Q: The target is a nuclease from Caulobacteraceae, with this sequence: MVGALALMSFAGAAHAQSVCQGSAPSVGVEIHGPVLQVLDSERLCVALGATPDQWVEVRLAPEPLQKTSAYPANRGSLMAVAFAQNITCKIVGAEGGLPVATCKVDDQSVRALTRQPAAYTAGQAWR

The starting antibody Fv, numbered sequentially along each chain, is: VH: EVKLEESGAELVRPGASVTLSCAASGYDFTISLTHWVKQPPVGGLEWIGTLFPFLGGQAYNQNFKGRATLTADKSSSTAYMELRSLTSEDSAVYYCTRELFSFGYSSRNGGLDYWGQGTSVTVSS VL: DIQMTQSPSSLSASLGGKVTITCQSSQDVYKFVGWYQHKPGKGPRLLIHYTSKLGPDIPSRFSGSGSGRDYSFSISNLEPEDTATYYCLQERPMPFTFGAGTKLELK

Backbone model:
């Protein structure tokens, strides 16, 4: 019963830590600001101001029925679409303590943009 | 007053590496993007990459992937670019420039609004 | 990568006149186009961002317009100090890509 291997496996997942320290907004609230962190394919840190206590983590709301795509929407795709961009998110629910939001960049759905081939290609620039 | 002060001219041999610096003042360097741009003696400007010092996030132009490394020292508000395996094609002026985030409803980032003076790199034998 | 096709590559113009420079992107860039002035020995200078927004302390004789893939930039009331090379830049997504530049000379 040696837990060392299990501990090493769990250490690899810790890099998903959010820098957002802001309070979750209520359902129906609309927030706006630059995206300063993309944690994975669905989670964004949206900055309402200059300090982390003004940064709100949101999870992108699930899309309705959609076609299978050859281009996976991954963290890189979301970086390409949203990082450093001013984004508008409407809070539509909560899941596991996180606000769930529908988000747009320049009036275009973030979810729709991340499924474009150009987003997949551009996302590979990030390290 | 916003300033980006770049390091001095470099003369290096092919195959060597060089590290250029860009010292920022007059703004919050840590919560800003710093971009690097190449101007060869002939031809136009080429974007190299960007660094977000707060998180250490980096993006690179494919043309420089594997040869360029962007870093920062947050305590001195200084950005660095290392270029490795230099060839004569790397002889150019290199600029740093900033991009601020804009906070507030319906705002947009304001572009690459302040630039360093440029660092000349000459690669010759 | 997004290609930015800038025209013309060079032009000459008279003081007090007007010039227009264009950039066409290889795909929609959603108005994320900036215009930069570059003079020898200096860093580039931001003139226009987000298609039409003036940079800080930039006079209104500089202007920009466009949407989709087609963007243009104009200088009116040309002055001797406008002799420079001008670049468009697309800023969405990374990698950022410049047009090839337009050399403007005043007669």

A: Every structure and binding outcome here is a prediction, with no experiment behind it.

Q: In the first step, which direction does binding move with heavy F52Q/light R92L?

A: Sharply downward, in the prediction. Heavy Phe52 rests against target Leu36 and Phe83, while light Arg92 only grazes the target around Gln85. The variant has no reliable bound structure. Losing a hydrophobic ring is a plausible cause, but the two replacements cannot be separated. The starting design remains the parent sequence.

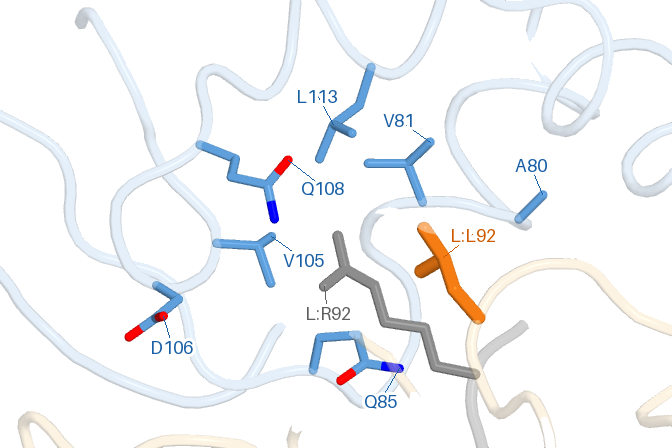
Light R92L, with the old side chain gray, the new one orange and target residues, including Gln85, Val105 and Asp106, blue. Here and below, any dashes link polar atoms that lie close in one sampled model; the text goes by what most predictions agree on, which may be fewer bonds.

Q: What's the verdict on light F32Y?

A: Favourable: predicted binding improves. Light Phe32 only brushes target Gln85, whereas tyrosine lies against target Asp106 and hydrogen-bonds to it. The added hydroxyl suits a carboxylate, which seems to outweigh the loss of backbone hydrogen bonds from heavy Gly104 and Ser106 to target His32. This becomes the parent sequence.

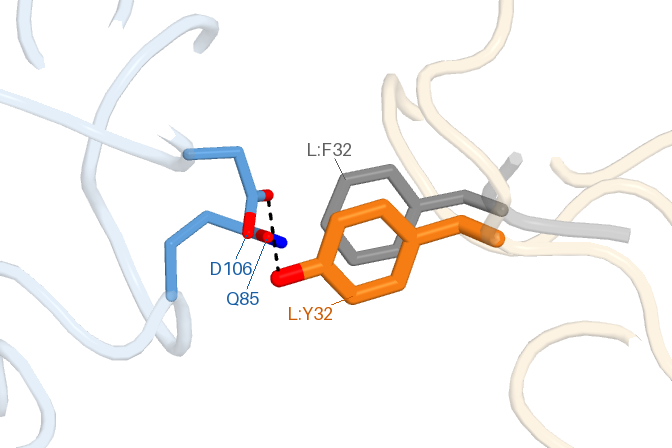
Light F32Y with target Gln85 and Asp106.

Q: Is this binder improved by heavy F101Y/S107A?

A: It appears not; modelled binding worsens greatly. Heavy Phe101 sits on a nonpolar patch of target Pro34, Leu36 and Ala84, and heavy Ser107 skims target His32 and Asn86. The variant cannot be placed with confidence, and this step alone does not show which replacement is responsible. Neither is kept.

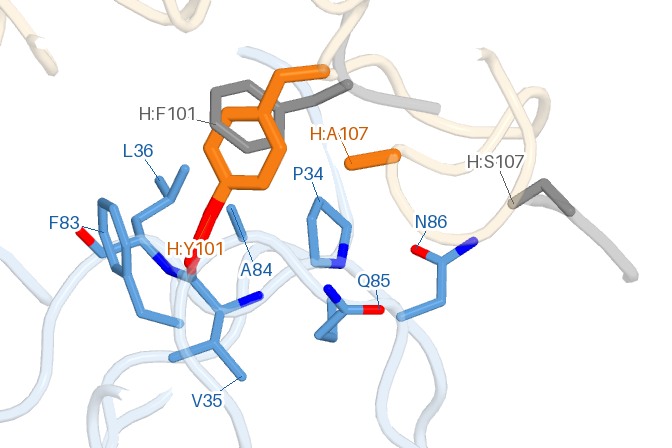
Heavy F101Y/S107A with target residues including Pro34, Leu36, Ala84 and Asn86.

Q: Would you expect heavy F101L/light R92P to help this binder engage the target?

A: No, it is predicted to hinder engagement. Heavy Leu101 still meets target Leu36 and Ala84 but loses the ring's contact with Pro34. Light Pro92 settles against target Gln85, which arginine hardly reaches. Leucine may cover the patch less fully, though the proline could also contribute. The parent sequence stands.

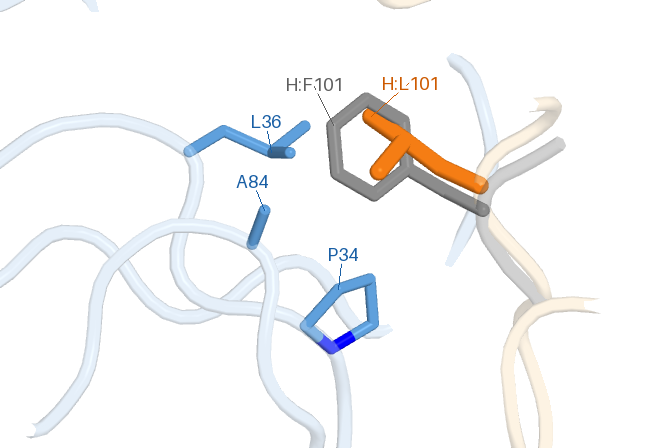
Heavy F101L with target Pro34, Leu36 and Ala84.

Q: Which way does binding move with heavy F52L/light R92A?

A: Steeply downward, as computed. The pair removes the heavy Phe52 ring from target Leu36 and Phe83, along with the glancing contacts of light Arg92, and no dependable complex emerges. Hydrophobicity alone may be insufficient at heavy 52, but both variants there also lose light Arg92, so either position could be responsible. Both original residues stay.

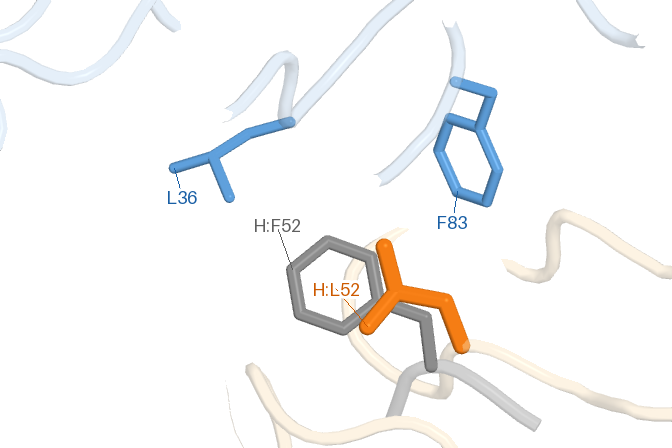
Heavy F52L with target Leu36 and Phe83.

Q: What's the verdict on heavy G104L?

A: Unfavourable, with weaker predicted binding. Heavy Gly104 just reaches target His32, and leucine finds no lasting contact. The backbone hydrogen bond from heavy Ser102 to target Asn86 also goes, as does the packing of light Tyr32 against target Asp106. The loop may shift, but the contacts do not show why leucine would cause that. Glycine stays.

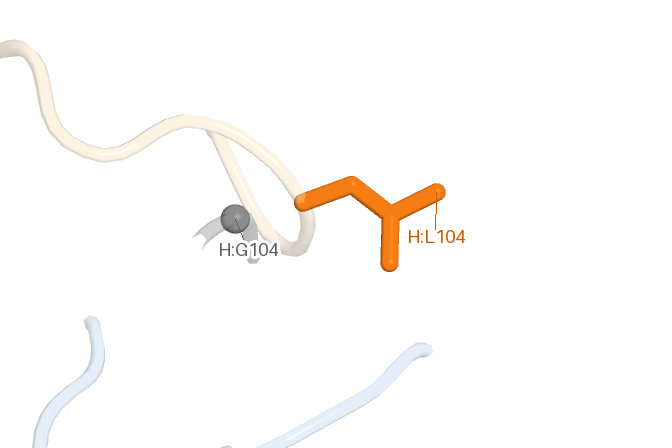
Heavy G104L, with no target residue near enough to draw.

Q: Is the binder improved by heavy L55N?

A: It appears not; computed binding worsens. Heavy Leu55 leans on target Val19 and Gln37. Asparagine trades that packing for a hydrogen bond to the backbone of target Leu36, and heavy Tyr105 gains contact with target His32. Leucine's nonpolar fit seems worth more than these gains, and the parent sequence is unchanged.

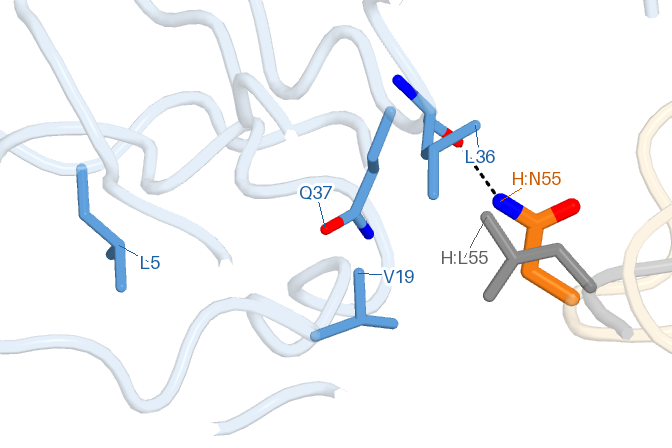
Heavy L55N with target Leu5, Val19, Leu36 and Gln37.

Q: Would you expect heavy F101S/F103T to help engagement?

A: No, it should hinder it severely, according to the prediction. Heavy Phe101 covers target Pro34, Leu36 and Ala84, and heavy Phe103 covers target Pro34, Ala47, Gly49 and Ala50. With small polar residues at both positions, no convincing binding mode remains. Lost hydrophobic surface is the likely reason, though each replacement's share is unknown. The pair is dropped.

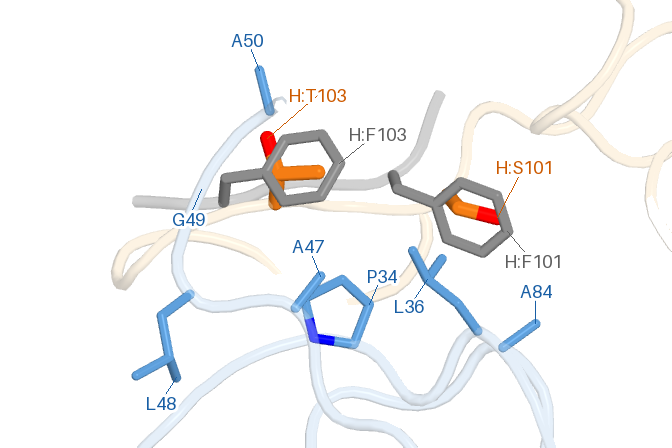
Heavy F101S/F103T with target residues including Pro34, Leu36, Ala47 and Ala84.

Q: Which direction does binding move with heavy F101S alone?

A: Far downward, in the model. Even with heavy Phe103 intact, the antibody has no reliable placement. Serine is presumably too small and polar to replace a ring on target Pro34, Leu36 and Ala84. This replacement could account for the previous step's result by itself, and it is not kept.

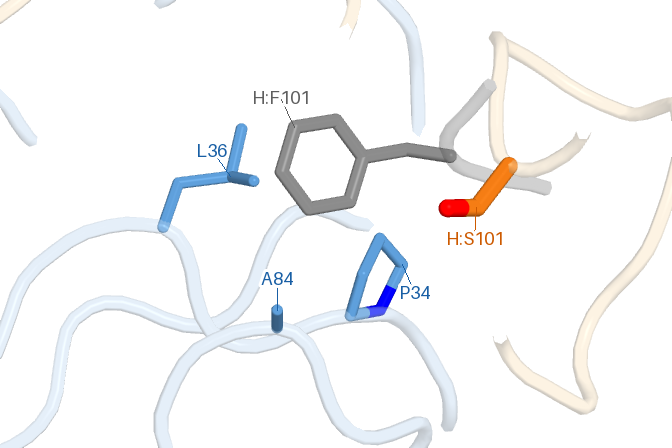
Heavy F101S laid onto the earlier design's pose, with target Pro34, Leu36 and Ala84.

Q: What's the verdict on light Y32W?

A: Neutral. Predicted binding is about the same. Tryptophan lacks tyrosine's packing against target Asp106 but keeps a hydrogen bond to it, presumably through the indole NH. That suggests the useful feature is a donor on an aromatic side chain, which phenylalanine lacks. The parent sequence keeps light Tyr32.

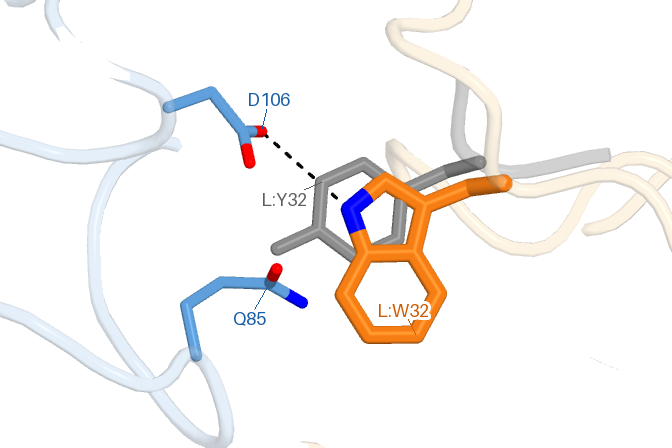
Light Y32W with target Gln85 and Asp106.

Q: Is this binder improved by heavy F101Y on its own?

A: It appears not; predicted binding is far worse. Adding just a hydroxyl to the ring on target Pro34, Leu36 and Ala84 leaves no trustworthy complex, so the earlier loss does not require heavy S107A. The patch probably offers that hydroxyl too little room or no polar partner. Heavy Phe101 stays.

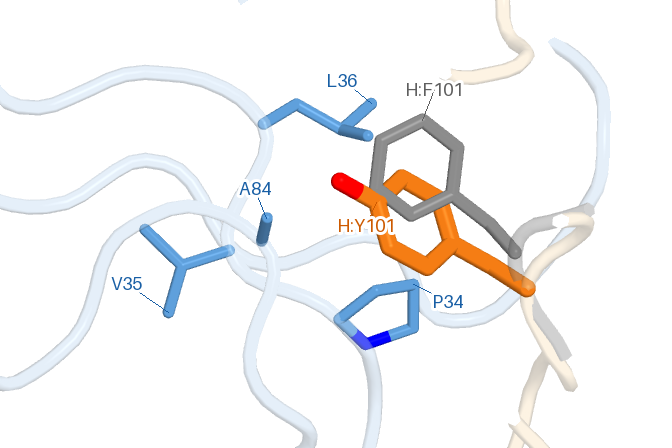
Heavy F101Y with target Pro34, Val35, Leu36 and Ala84.

Q: Would you expect light Y50H/P95T to help the binder engage the target?

A: Yes, the prediction is that it helps. Light His50 only grazes target Asp106, as tyrosine does in the parent sequence. Light Thr95 brushes target Ala122, where proline has no stable contact.

Elsewhere, heavy Gln58, heavy Tyr105 and light Tyr30 gain packing with target Phe83, His32 and Leu113, respectively. Light Tyr32 and Met94 lose theirs with target Asp106 and Trp126. The interface may resettle, but the direct contacts do not explain the gain, and neither replacement can take sole credit. Both enter the parent sequence.

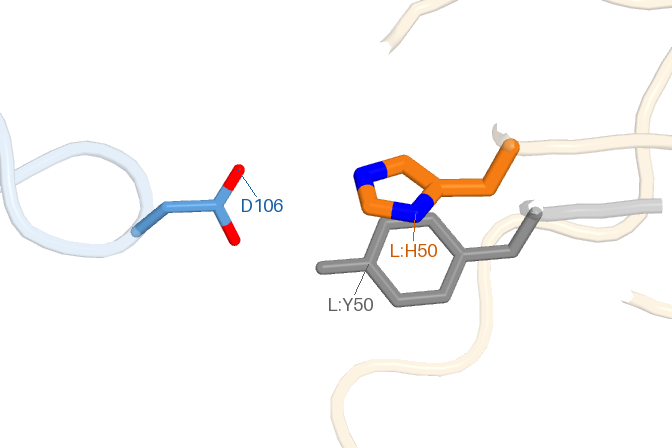
Light Y50H with target Asp106.

Q: Which direction does binding move with heavy L55V?

A: Downward, as modelled. Valine still meets target Val19 and Gln37, yet heavy Gln58 loses its packing with target Phe83, and light Tyr30 and Tyr32 lose theirs with target Leu113 and Val105. The shorter, beta-branched side chain may seat the antibody differently. Leucine is retained.

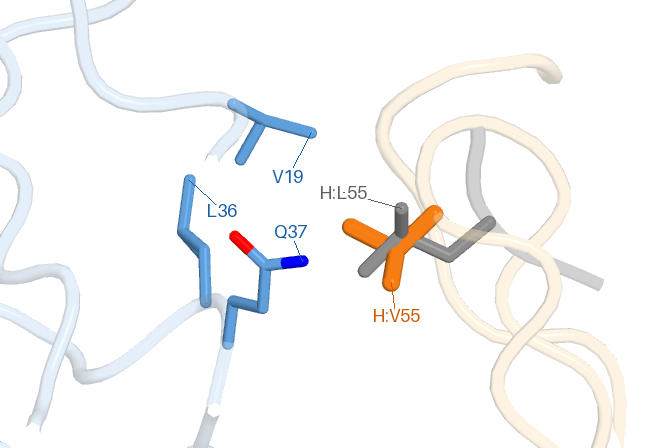
Heavy L55V with target Val19, Leu36 and Gln37.

Q: What's the verdict on heavy F54Y?

A: Neutral, with computed binding essentially unchanged. Either ring rests on target Val19 and Trp55. Unlike heavy 101, this position seems to have room for a hydroxyl, though it gains nothing from one. The parent sequence keeps phenylalanine.

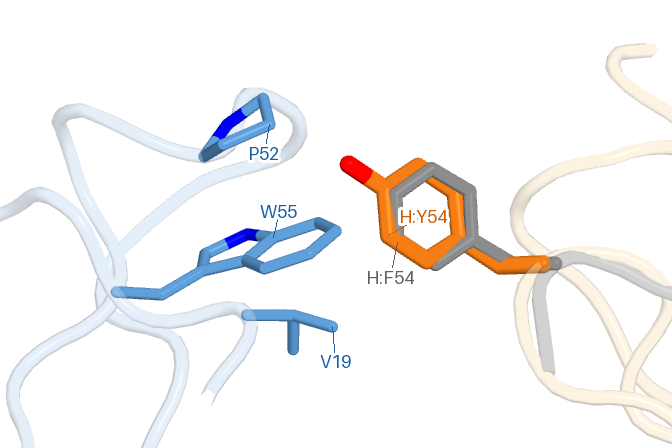
Heavy F54Y with target Val19, Pro52 and Trp55.

Q: Is this binder improved by heavy G104R?

A: It appears not; predicted binding hardly changes. Glycine skims target His32 and Leu48, and arginine skims target His32 and Asn86. Light Tyr32 and Pro93 lose packing with target Val105 and Val81 at no evident cost. Since arginine is tolerated, size alone cannot explain the leucine result. Glycine stays.

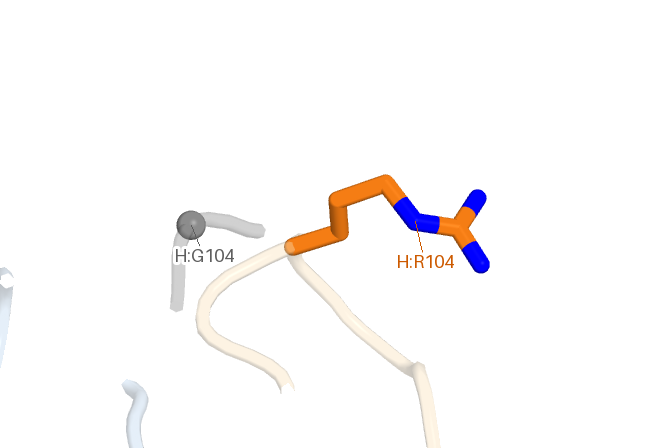
Heavy G104R, with no target residue close enough to be shown.

Q: Which design comes out best overall?

A: The one carrying light F32Y/Y50H/P95T, with the heavy chain unchanged. It has a confidently modelled interface and is predicted to bind far better than the start.

Its sequence is: VH: EVKLEESGAELVRPGASVTLSCAASGYDFTISLTHWVKQPPVGGLEWIGTLFPFLGGQAYNQNFKGRATLTADKSSSTAYMELRSLTSEDSAVYYCTRELFSFGYSSRNGGLDYWGQGTSVTVSS VL: DIQMTQSPSSLSASLGGKVTITCQSSQDVYKYVGWYQHKPGKGPRLLIHHTSKLGPDIPSRFSGSGSGRDYSFSISNLEPEDTATYYCLQERPMTFTFGAGTKLELK

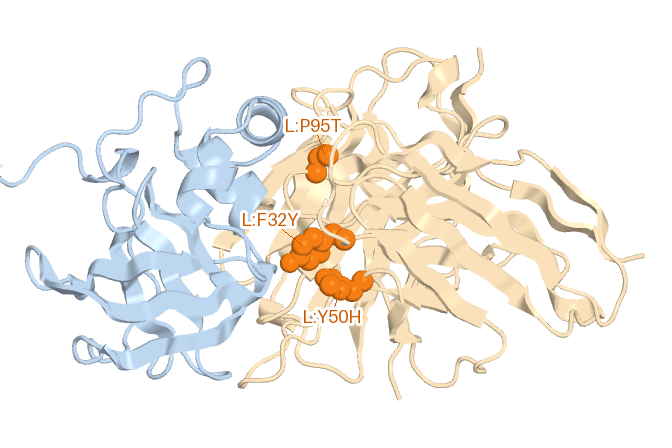
The whole final complex, with the target pale blue, the binder pale orange and side chains that differ from the start as orange spheres.

Q: What does this target want from a binder?

A: The predictions favour a hydrophobic core from the heavy chain. The clearest preference is for phenylalanine at heavy 101, against target Pro34, Leu36 and Ala84. Heavy 55 prefers leucine against target Val19 and Gln37, while heavy 54 accepts phenylalanine or tyrosine beside target Trp55. Heavy Phe52, heavy Phe103 and light Arg92 look worth keeping, although they change only in pairs.

On the light chain, the predictions favour an aromatic hydrogen-bond donor at position 32, either tyrosine or tryptophan, facing target Asp106. They also favour light His50 and Thr95 together.

They argue against serine or tyrosine at heavy 101, asparagine or valine at heavy 55, and leucine at heavy 104. Polar groups are best added where a partner is available: the same phenylalanine-to-tyrosine replacement is predicted to help beside target Asp106, do little beside target Trp55 and badly disrupt binding at the nonpolar patch around target Leu36.